Scientist: The target is a DUF3291 domain-containing protein from Actinomycetes.

Target sequence: MPPLPWRTKLPASPHQEYLVMASRLPLRSHRTIPRFLGLTMSVARQLEGTSGLVGYRLLAQPMRKTFWTLSAWTDRDALDAFVRTMPHLAVMGKLRTQMGPTRFTTWMAPGSALPIAWDDAMERLRRVPAPEGPASR

Starting nanobody, numbered sequentially along the chain: EVQLVESGGGQVETGGSLRLSCQASGSNFGKYLMAWFRQRPGKEREFVATINPSGTRATYGSSVKGRFTISRDNAKSTVYLQMNSLKPEDTAVYYCYAYYFGGPSWGQGTQVTVSS

Predicted starting complex, target first:
Amino acid sequence: MPPLPWRTKLPASPHQEYLVMASRLPLRSHRTIPRFLGLTMSVARQLEGTSGLVGYRLLAQPMRKTFWTLSAWTDRDALDAFVRTMPHLAVMGKLRTQMGPTRFTTWMAPGSALPIAWDDAMERLRRVPAPEGPASR
Amino acid sequence: EVQLVESGGGQVETGGSLRLSCQASGSNFGKYLMAWFRQRPGKEREFVATINPSGTRATYGSSVKGRFTISRDNAKSTVYLQMNSLKPEDTAVYYCYAYYFGGPSWGQGTQVTVSS
């Protein structure tokens, strides 16, 4: 499944700082392409409907049972509003029972660094401690 | 494709108010994310405000939050920027911006000048 390209919704000013979020959403049991397509479309639809989003890219890895998001935001309030909808996405898609603990991280980056490379985002996510909810399984 | 025409720019004293308008042509205005950007003298273009297609959610740049209000009237295909408590630092060319499937559109810009 090819990664989606970076989608720009608002032009970034090269020297202005933007709030970047990366997230990793593990799926416990499914590798099927239709389920990953459905998840990808659901997340993209939510992102396209959000104000304050500068741009985003998504990556589905069915062989690794993993879904990744990368997004850049004009301010914290915009990001916080979107983050509050993430549990809703899981429930709406009946993915709750198939998802492991999610990880995310945020940092500031200048507009000239957008889009953030996947390698950079994944390295930052590897440094995030085990899930903050229930104990690791 | 959409064409955007800004109006309402001009000169105003510090502490004053202005209301910018942006008239959109073409169909499907209610599906567009609308935004305002500005370019201050000697500075790069920067984000000011954005509003979702239904007009129910707006987001602002930190330098204008609390002073500026974006709104839209989908029946008139128009987006507005109410600018209150204006400062000399708000002097800029203000641009209307639309985003929808098929890519972005920009207006020609309108000059706002805030005198001391």

The structures and binding outcomes here are all computed rather than measured.

Where does a mutant with L to E at position 33 and R to S at position 57 stand against the starting design?

Colleague: Ahead in predicted binding, so it becomes the incumbent. In CDR1, L33 only grazes the target, whereas E33 forms a salt bridge with target K9. In CDR2, R57 brushes several target residues and S57 only S51. The binder's T59 and K65 also gain contacts. The new charge pair is a plausible cause, but this mutant alone cannot separate the edits.

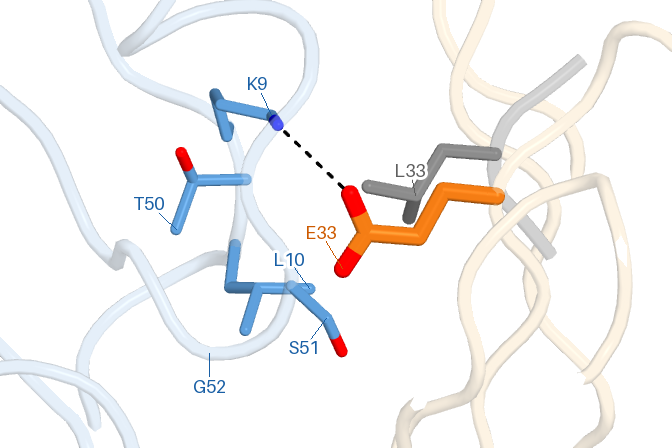
L to E at position 33, with the old side chain gray, the new one orange, and target K9, L10 and T50 to G52 blue. Here and below, any dashes link polar atoms that lie close in one sampled model; the text follows the consensus of the predictions, so the two can differ.

Scientist: Any binding benefit from T to D at position 50?

Colleague: None. It is a large predicted liability. This CDR2 threonine lies lightly against target L10, S51 and G52, and with aspartate no reliable binding pose emerges. Burying a charge beside a leucine is probably costly.

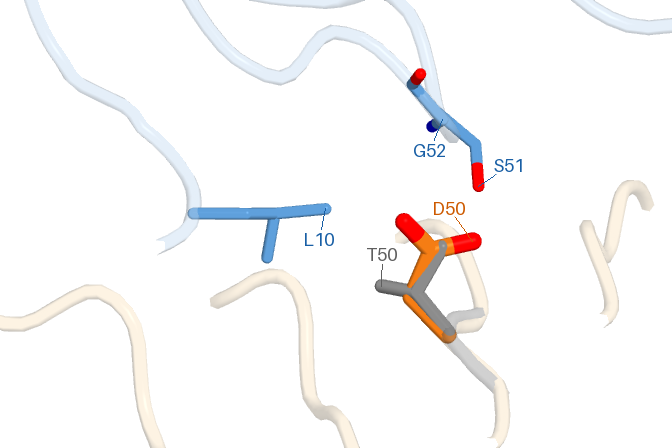
T to D at position 50, overlaid on the earlier pose, near target L10, S51 and G52.

Scientist: What is the expected effect of Y to W at position 99?

Colleague: It is expected to diminish binding sharply. In CDR3, Y99 hydrogen bonds to target R7 and E48 and rests against K9. The mutant has no dependable pose, perhaps because tryptophan is bulkier and lacks the hydroxyl.

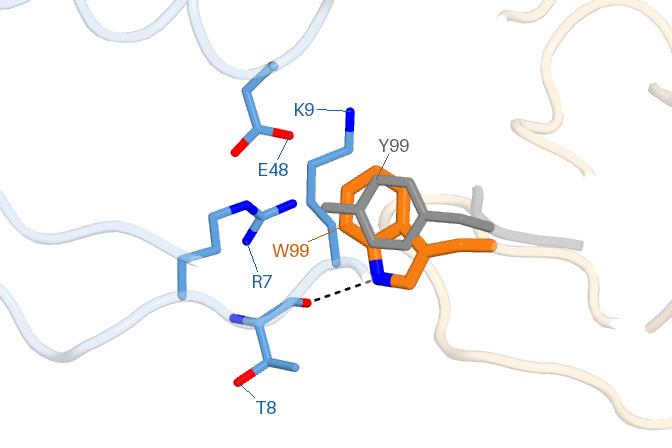
Y to W at position 99, beside target R7, T8, K9 and E48.

Scientist: Does S to R at position 57 improve or worsen binding?

Colleague: Neither; the prediction looks neutral, and S57 stays. Arginine reaches target A81 but brings its charge near target R84, which may cancel the gain. Since this restores the starting residue at no apparent cost, the earlier improvement points to E33.

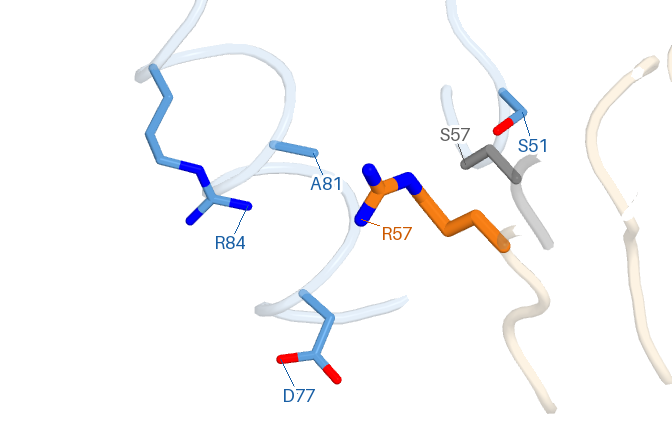
S to R at position 57, with target S51, D77, A81 and R84.

Scientist: Where does Y to N at position 99 stand relative to the incumbent?

Colleague: Behind it in predicted binding. Asparagine hydrogen bonds to the backbone of target T8, but gives up tyrosine's contacts with R7, K9 and E48. The binder's T59 also loses its hold on target T74 and A78. Asparagine seems too short to replace the ring and its hydroxyl.

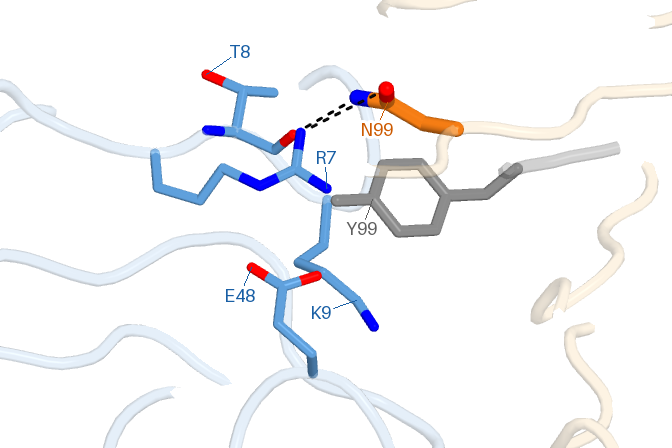
Y to N at position 99, with target R7, T8, K9 and E48.

Scientist: Any benefit from Y to K at position 97?

Colleague: No, predicted binding falls steeply. Y97 in CDR3 hydrogen bonds to the backbone of target K9 and lies against L10 and P11. Lysine leaves no convincing pose, presumably because a flexible, charged chain suits that nonpolar surface poorly.

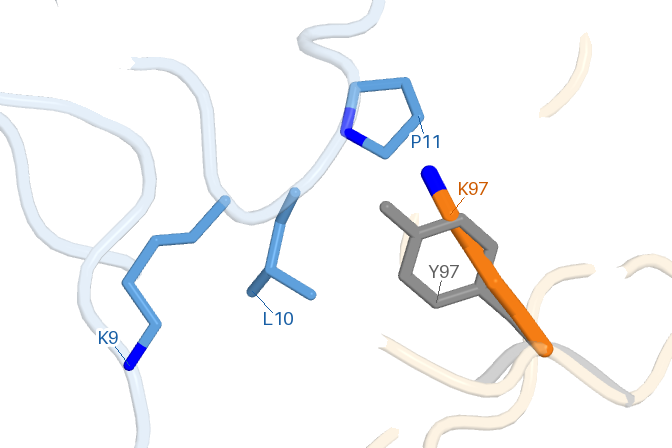
Y to K at position 97, overlaid on the earlier pose, beside target K9, L10 and P11.

Scientist: What should I expect from T to V at position 50?

Colleague: No real effect on predicted binding, so T50 stays. Valine makes firmer contact with target L10, while the binder's T59 loses contact with target A78. Valine is close to threonine in shape, which suggests the hydroxyl is dispensable.

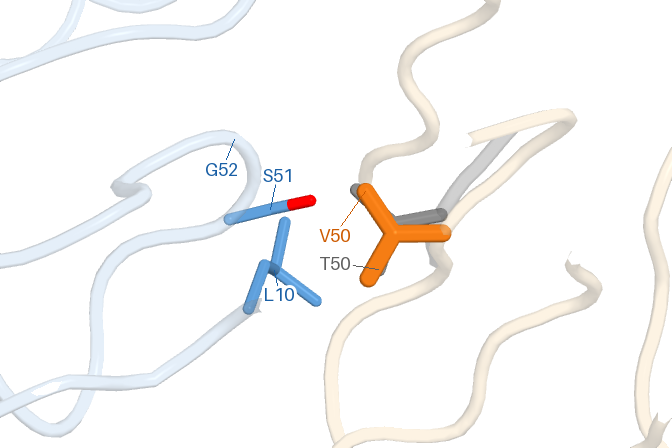
T to V at position 50, with target L10, S51 and G52.

Scientist: And is T to L at position 50 better or worse?

Colleague: Worse, by prediction. Leucine presses against target L10, S51 and G52, and the binder's E33 and F47 gain hydrogen bonds. However, its T59 loses both target T74 and A78. The larger side chain may shift the binder, trading away more useful contacts than it adds.

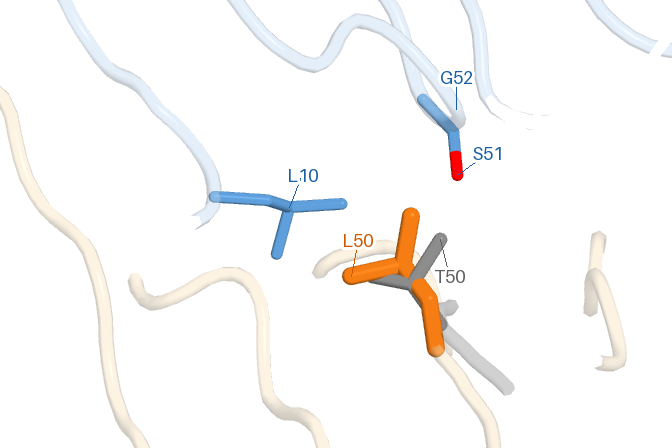
T to L at position 50, with target L10, S51 and G52.

Scientist: How does S to A at position 57 compare with the incumbent?

Colleague: Level in predicted binding, and it is not kept. Both residues merely skim target S51, so the serine hydroxyl appears to contribute little.

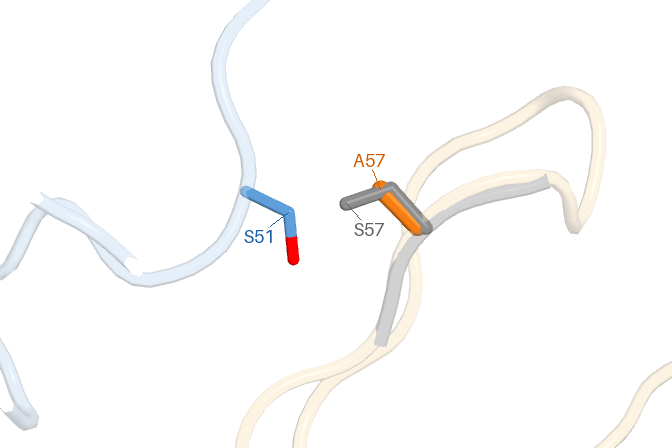
S to A at position 57, beside target S51.

Scientist: Any binding benefit from G to R at position 103?

Colleague: Yes, a predicted benefit, and this mutant is the new incumbent. Neither residue at this CDR3 position touches the target consistently. The binder's F101 gains contact with target E48, while its F47 loses a backbone hydrogen bond to target Q16. Replacing glycine might reshape the loop, but the contacts do not settle the cause.

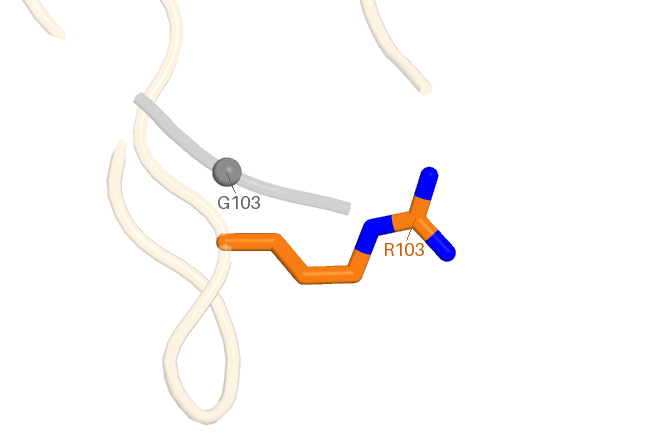
G to R at position 103, with no target residue close enough to draw.

Scientist: What is the expected effect of Y to R at position 97?

Colleague: Much weaker binding is expected. Tyrosine's fit along target K9, L10 and P11 gives way to no trustworthy pose. As with lysine, the likely trouble is losing the ring and placing a positive charge beside nonpolar residues and target K9.

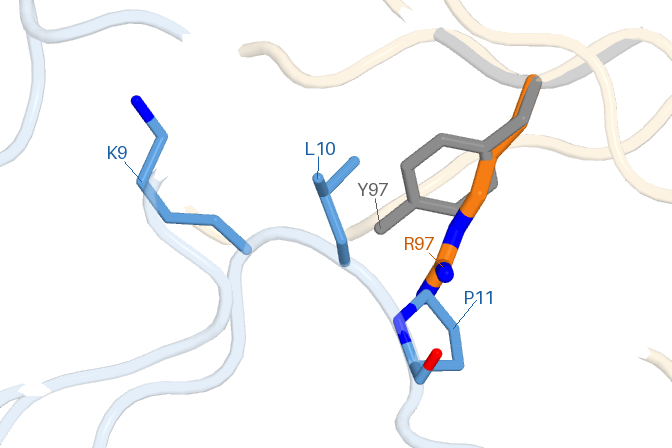
Y to R at position 97, overlaid on the earlier pose, near target K9, L10 and P11.

Scientist: Does A to W at position 35 improve or worsen binding?

Colleague: It greatly worsens predicted binding. This CDR1 alanine just reaches target L10, and with tryptophan the complex has no reliable arrangement. There is probably too little room for so large a ring.

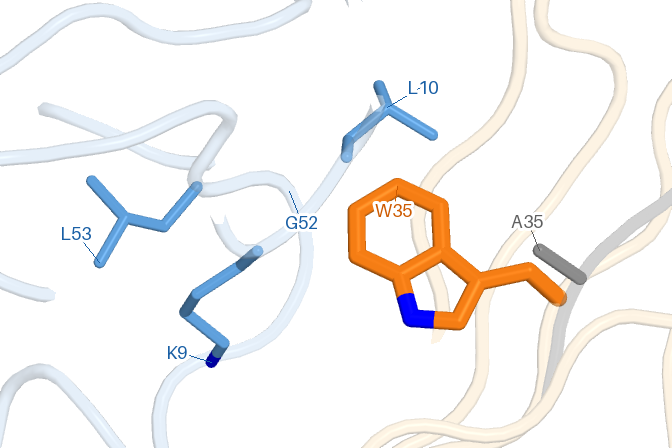
A to W at position 35, with target K9, L10, G52 and L53.

Scientist: Where does N to Y at position 52, together with T to S at position 59, stand?

Colleague: Far behind the incumbent in predicted binding. Both sit in CDR2. Y52 leans on target S51, which N52 only grazes, and the binder's E33 and F47 gain hydrogen bonds. But S59 loses threonine's hydrogen bond to target T74 and its close fit against A78. That loss could matter, though neither edit can be blamed alone.

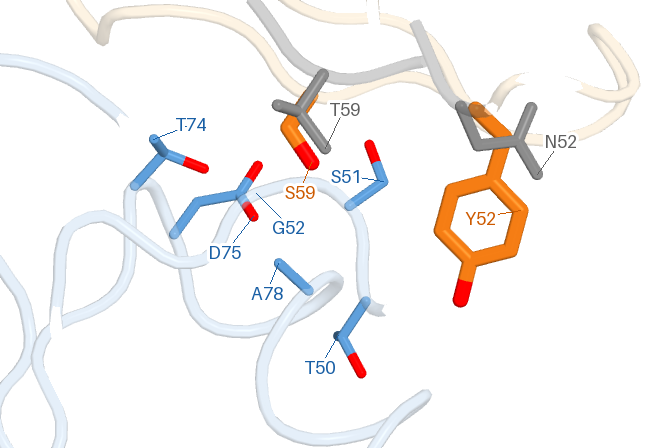
N to Y at position 52 and T to S at position 59, with target T50 to G52, T74, D75 and A78.

Scientist: Any benefit from S to F at position 57?

Colleague: Yes, a large predicted benefit, making this the incumbent. Where serine skims target S51, phenylalanine lies against D77, A78 and A81 on a target helix. The binder's E33 and F47 add hydrogen bonds to target G52 and Q16, and its F101 reaches target G49. The ring likely covers a surface that serine and alanine cannot reach, without arginine's charge near target R84.

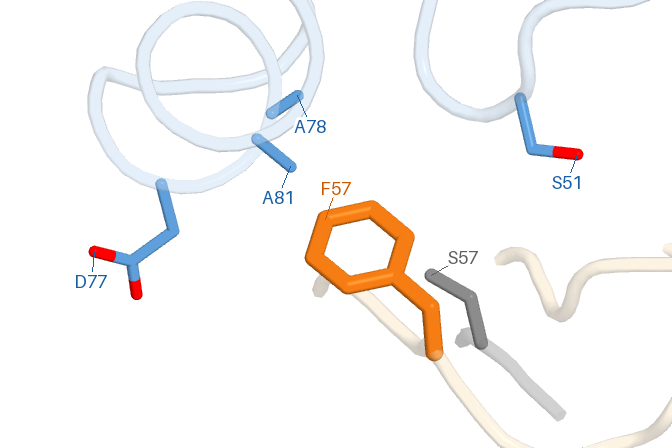
S to F at position 57, with target S51, D77, A78 and A81.

Scientist: What is expected from Y to M at position 97 with Y to W at position 99?

Colleague: A severe drop in predicted binding. The tyrosines together engage target K9, L10, P11 and E48, and without them no credible pose appears. W99 is already damaging alone, so this says little about methionine.

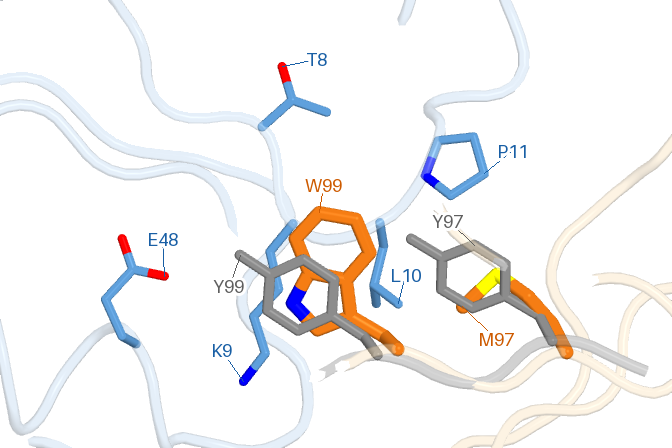
Y to M at position 97 and Y to W at position 99, with target T8 to P11 and E48.

Scientist: Do E to R at position 33 and F to S at position 57 improve or worsen binding?

Colleague: They worsen it heavily in the prediction, leaving no dependable pose. Serine removes the ring from the target helix, and arginine replaces the salt bridge partner of target K9 with a like charge. The previous incumbent holds its pose with S57 and otherwise differs only at position 33, which implicates the charge reversal.

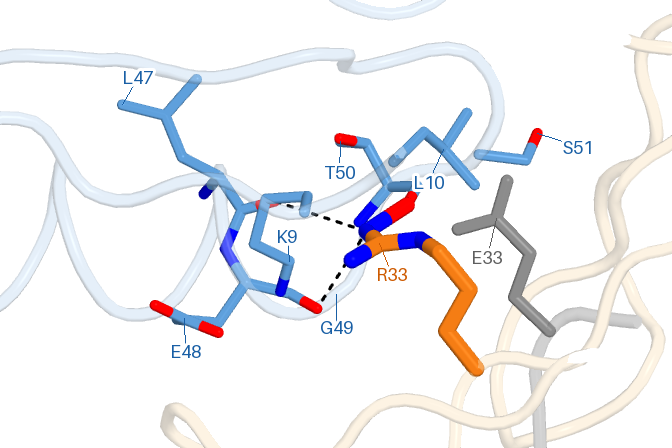
E to R at position 33, with target K9, L10 and L47 to S51.

Scientist: Where does T to W at position 59 stand?

Colleague: Behind the incumbent in predicted binding. Tryptophan contacts target S51, G52, D77 and A78, but gives up threonine's hydrogen bond to T74. The binder's F57 also loses target D77 and A78, and its E33 loses the salt bridge. The bulky ring seems to compete with F57 for the same surface.

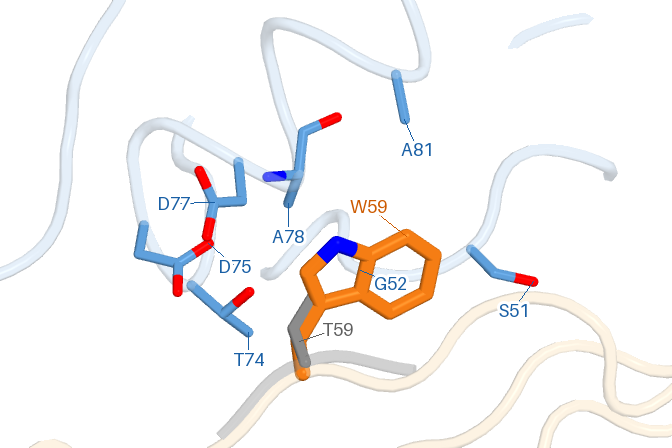
T to W at position 59, with target S51, G52, T74, D75, D77, A78 and A81.

Scientist: Any benefit from Y to F at position 97 with Y to N at position 99?

Colleague: None. The pair is a major predicted liability. F97 still meets target L10 and P11 but cannot hydrogen bond to the K9 backbone. N99 makes such a bond but loses target E48. The binder's G102 also loses its bond to E48, and its T50 loses target L10. N99 alone costs less in an earlier incumbent, which hints, without proving, that the Y97 hydroxyl matters.

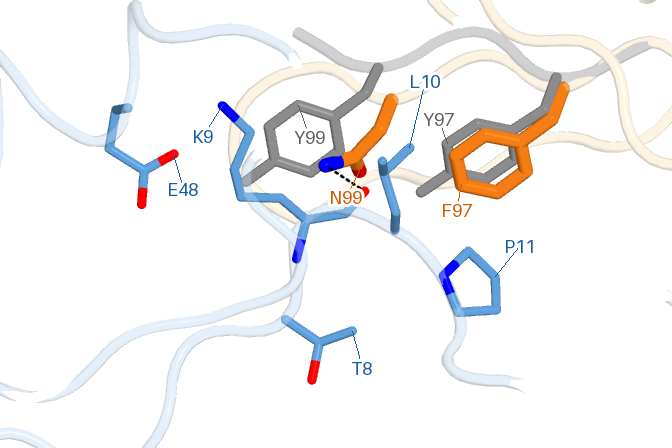
Y to F at position 97 and Y to N at position 99, with target T8 to P11 and E48.

Scientist: Which design is best overall?

Colleague: The one carrying E33, F57 and R103, predicted to bind far better than the starting design, with a confidently modelled interface.

Its sequence is: EVQLVESGGGQVETGGSLRLSCQASGSNFGKYEMAWFRQRPGKEREFVATINPSGTFATYGSSVKGRFTISRDNAKSTVYLQMNSLKPEDTAVYYCYAYYFGRPSWGQGTQVTVSS

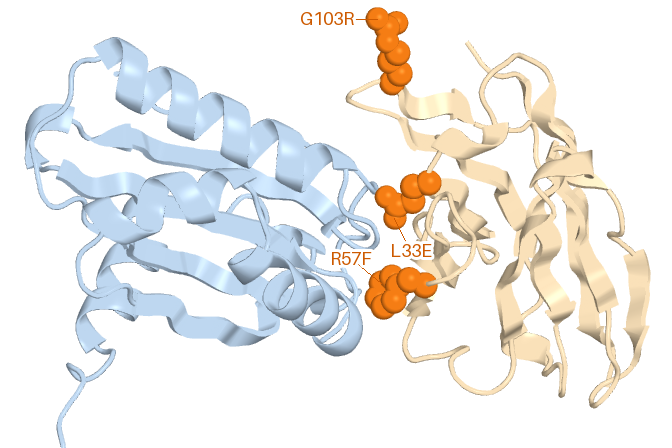
The final complex, with the target pale blue, the binder pale orange, and side chains that differ from the start as orange spheres.

Scientist: What does this target want from a binder?

Colleague: The predictions favor a close fit around the target's K9 to P11 loop, with an acidic residue at binder position 33 for K9 and tyrosines at 97 and 99, the latter also reaching target E48. Framework F37 and W106 add aromatic contact at target P11.

At the target's D77 to A81 helix, they favor phenylalanine at binder position 57, with threonine at 59 bonding to target T74 and framework K65 pairing with target D75 and D77. Position 50 suits a compact, uncharged threonine or valine, and arginine at 103 appears to help indirectly.

They disfavor positive charge at binder positions 33 and 97, aspartate or leucine at 50, tryptophan at 35, 59 or 99, and shortening 99 to asparagine. Added bulk appears to pay where it covers open target surface without displacing neighboring contacts.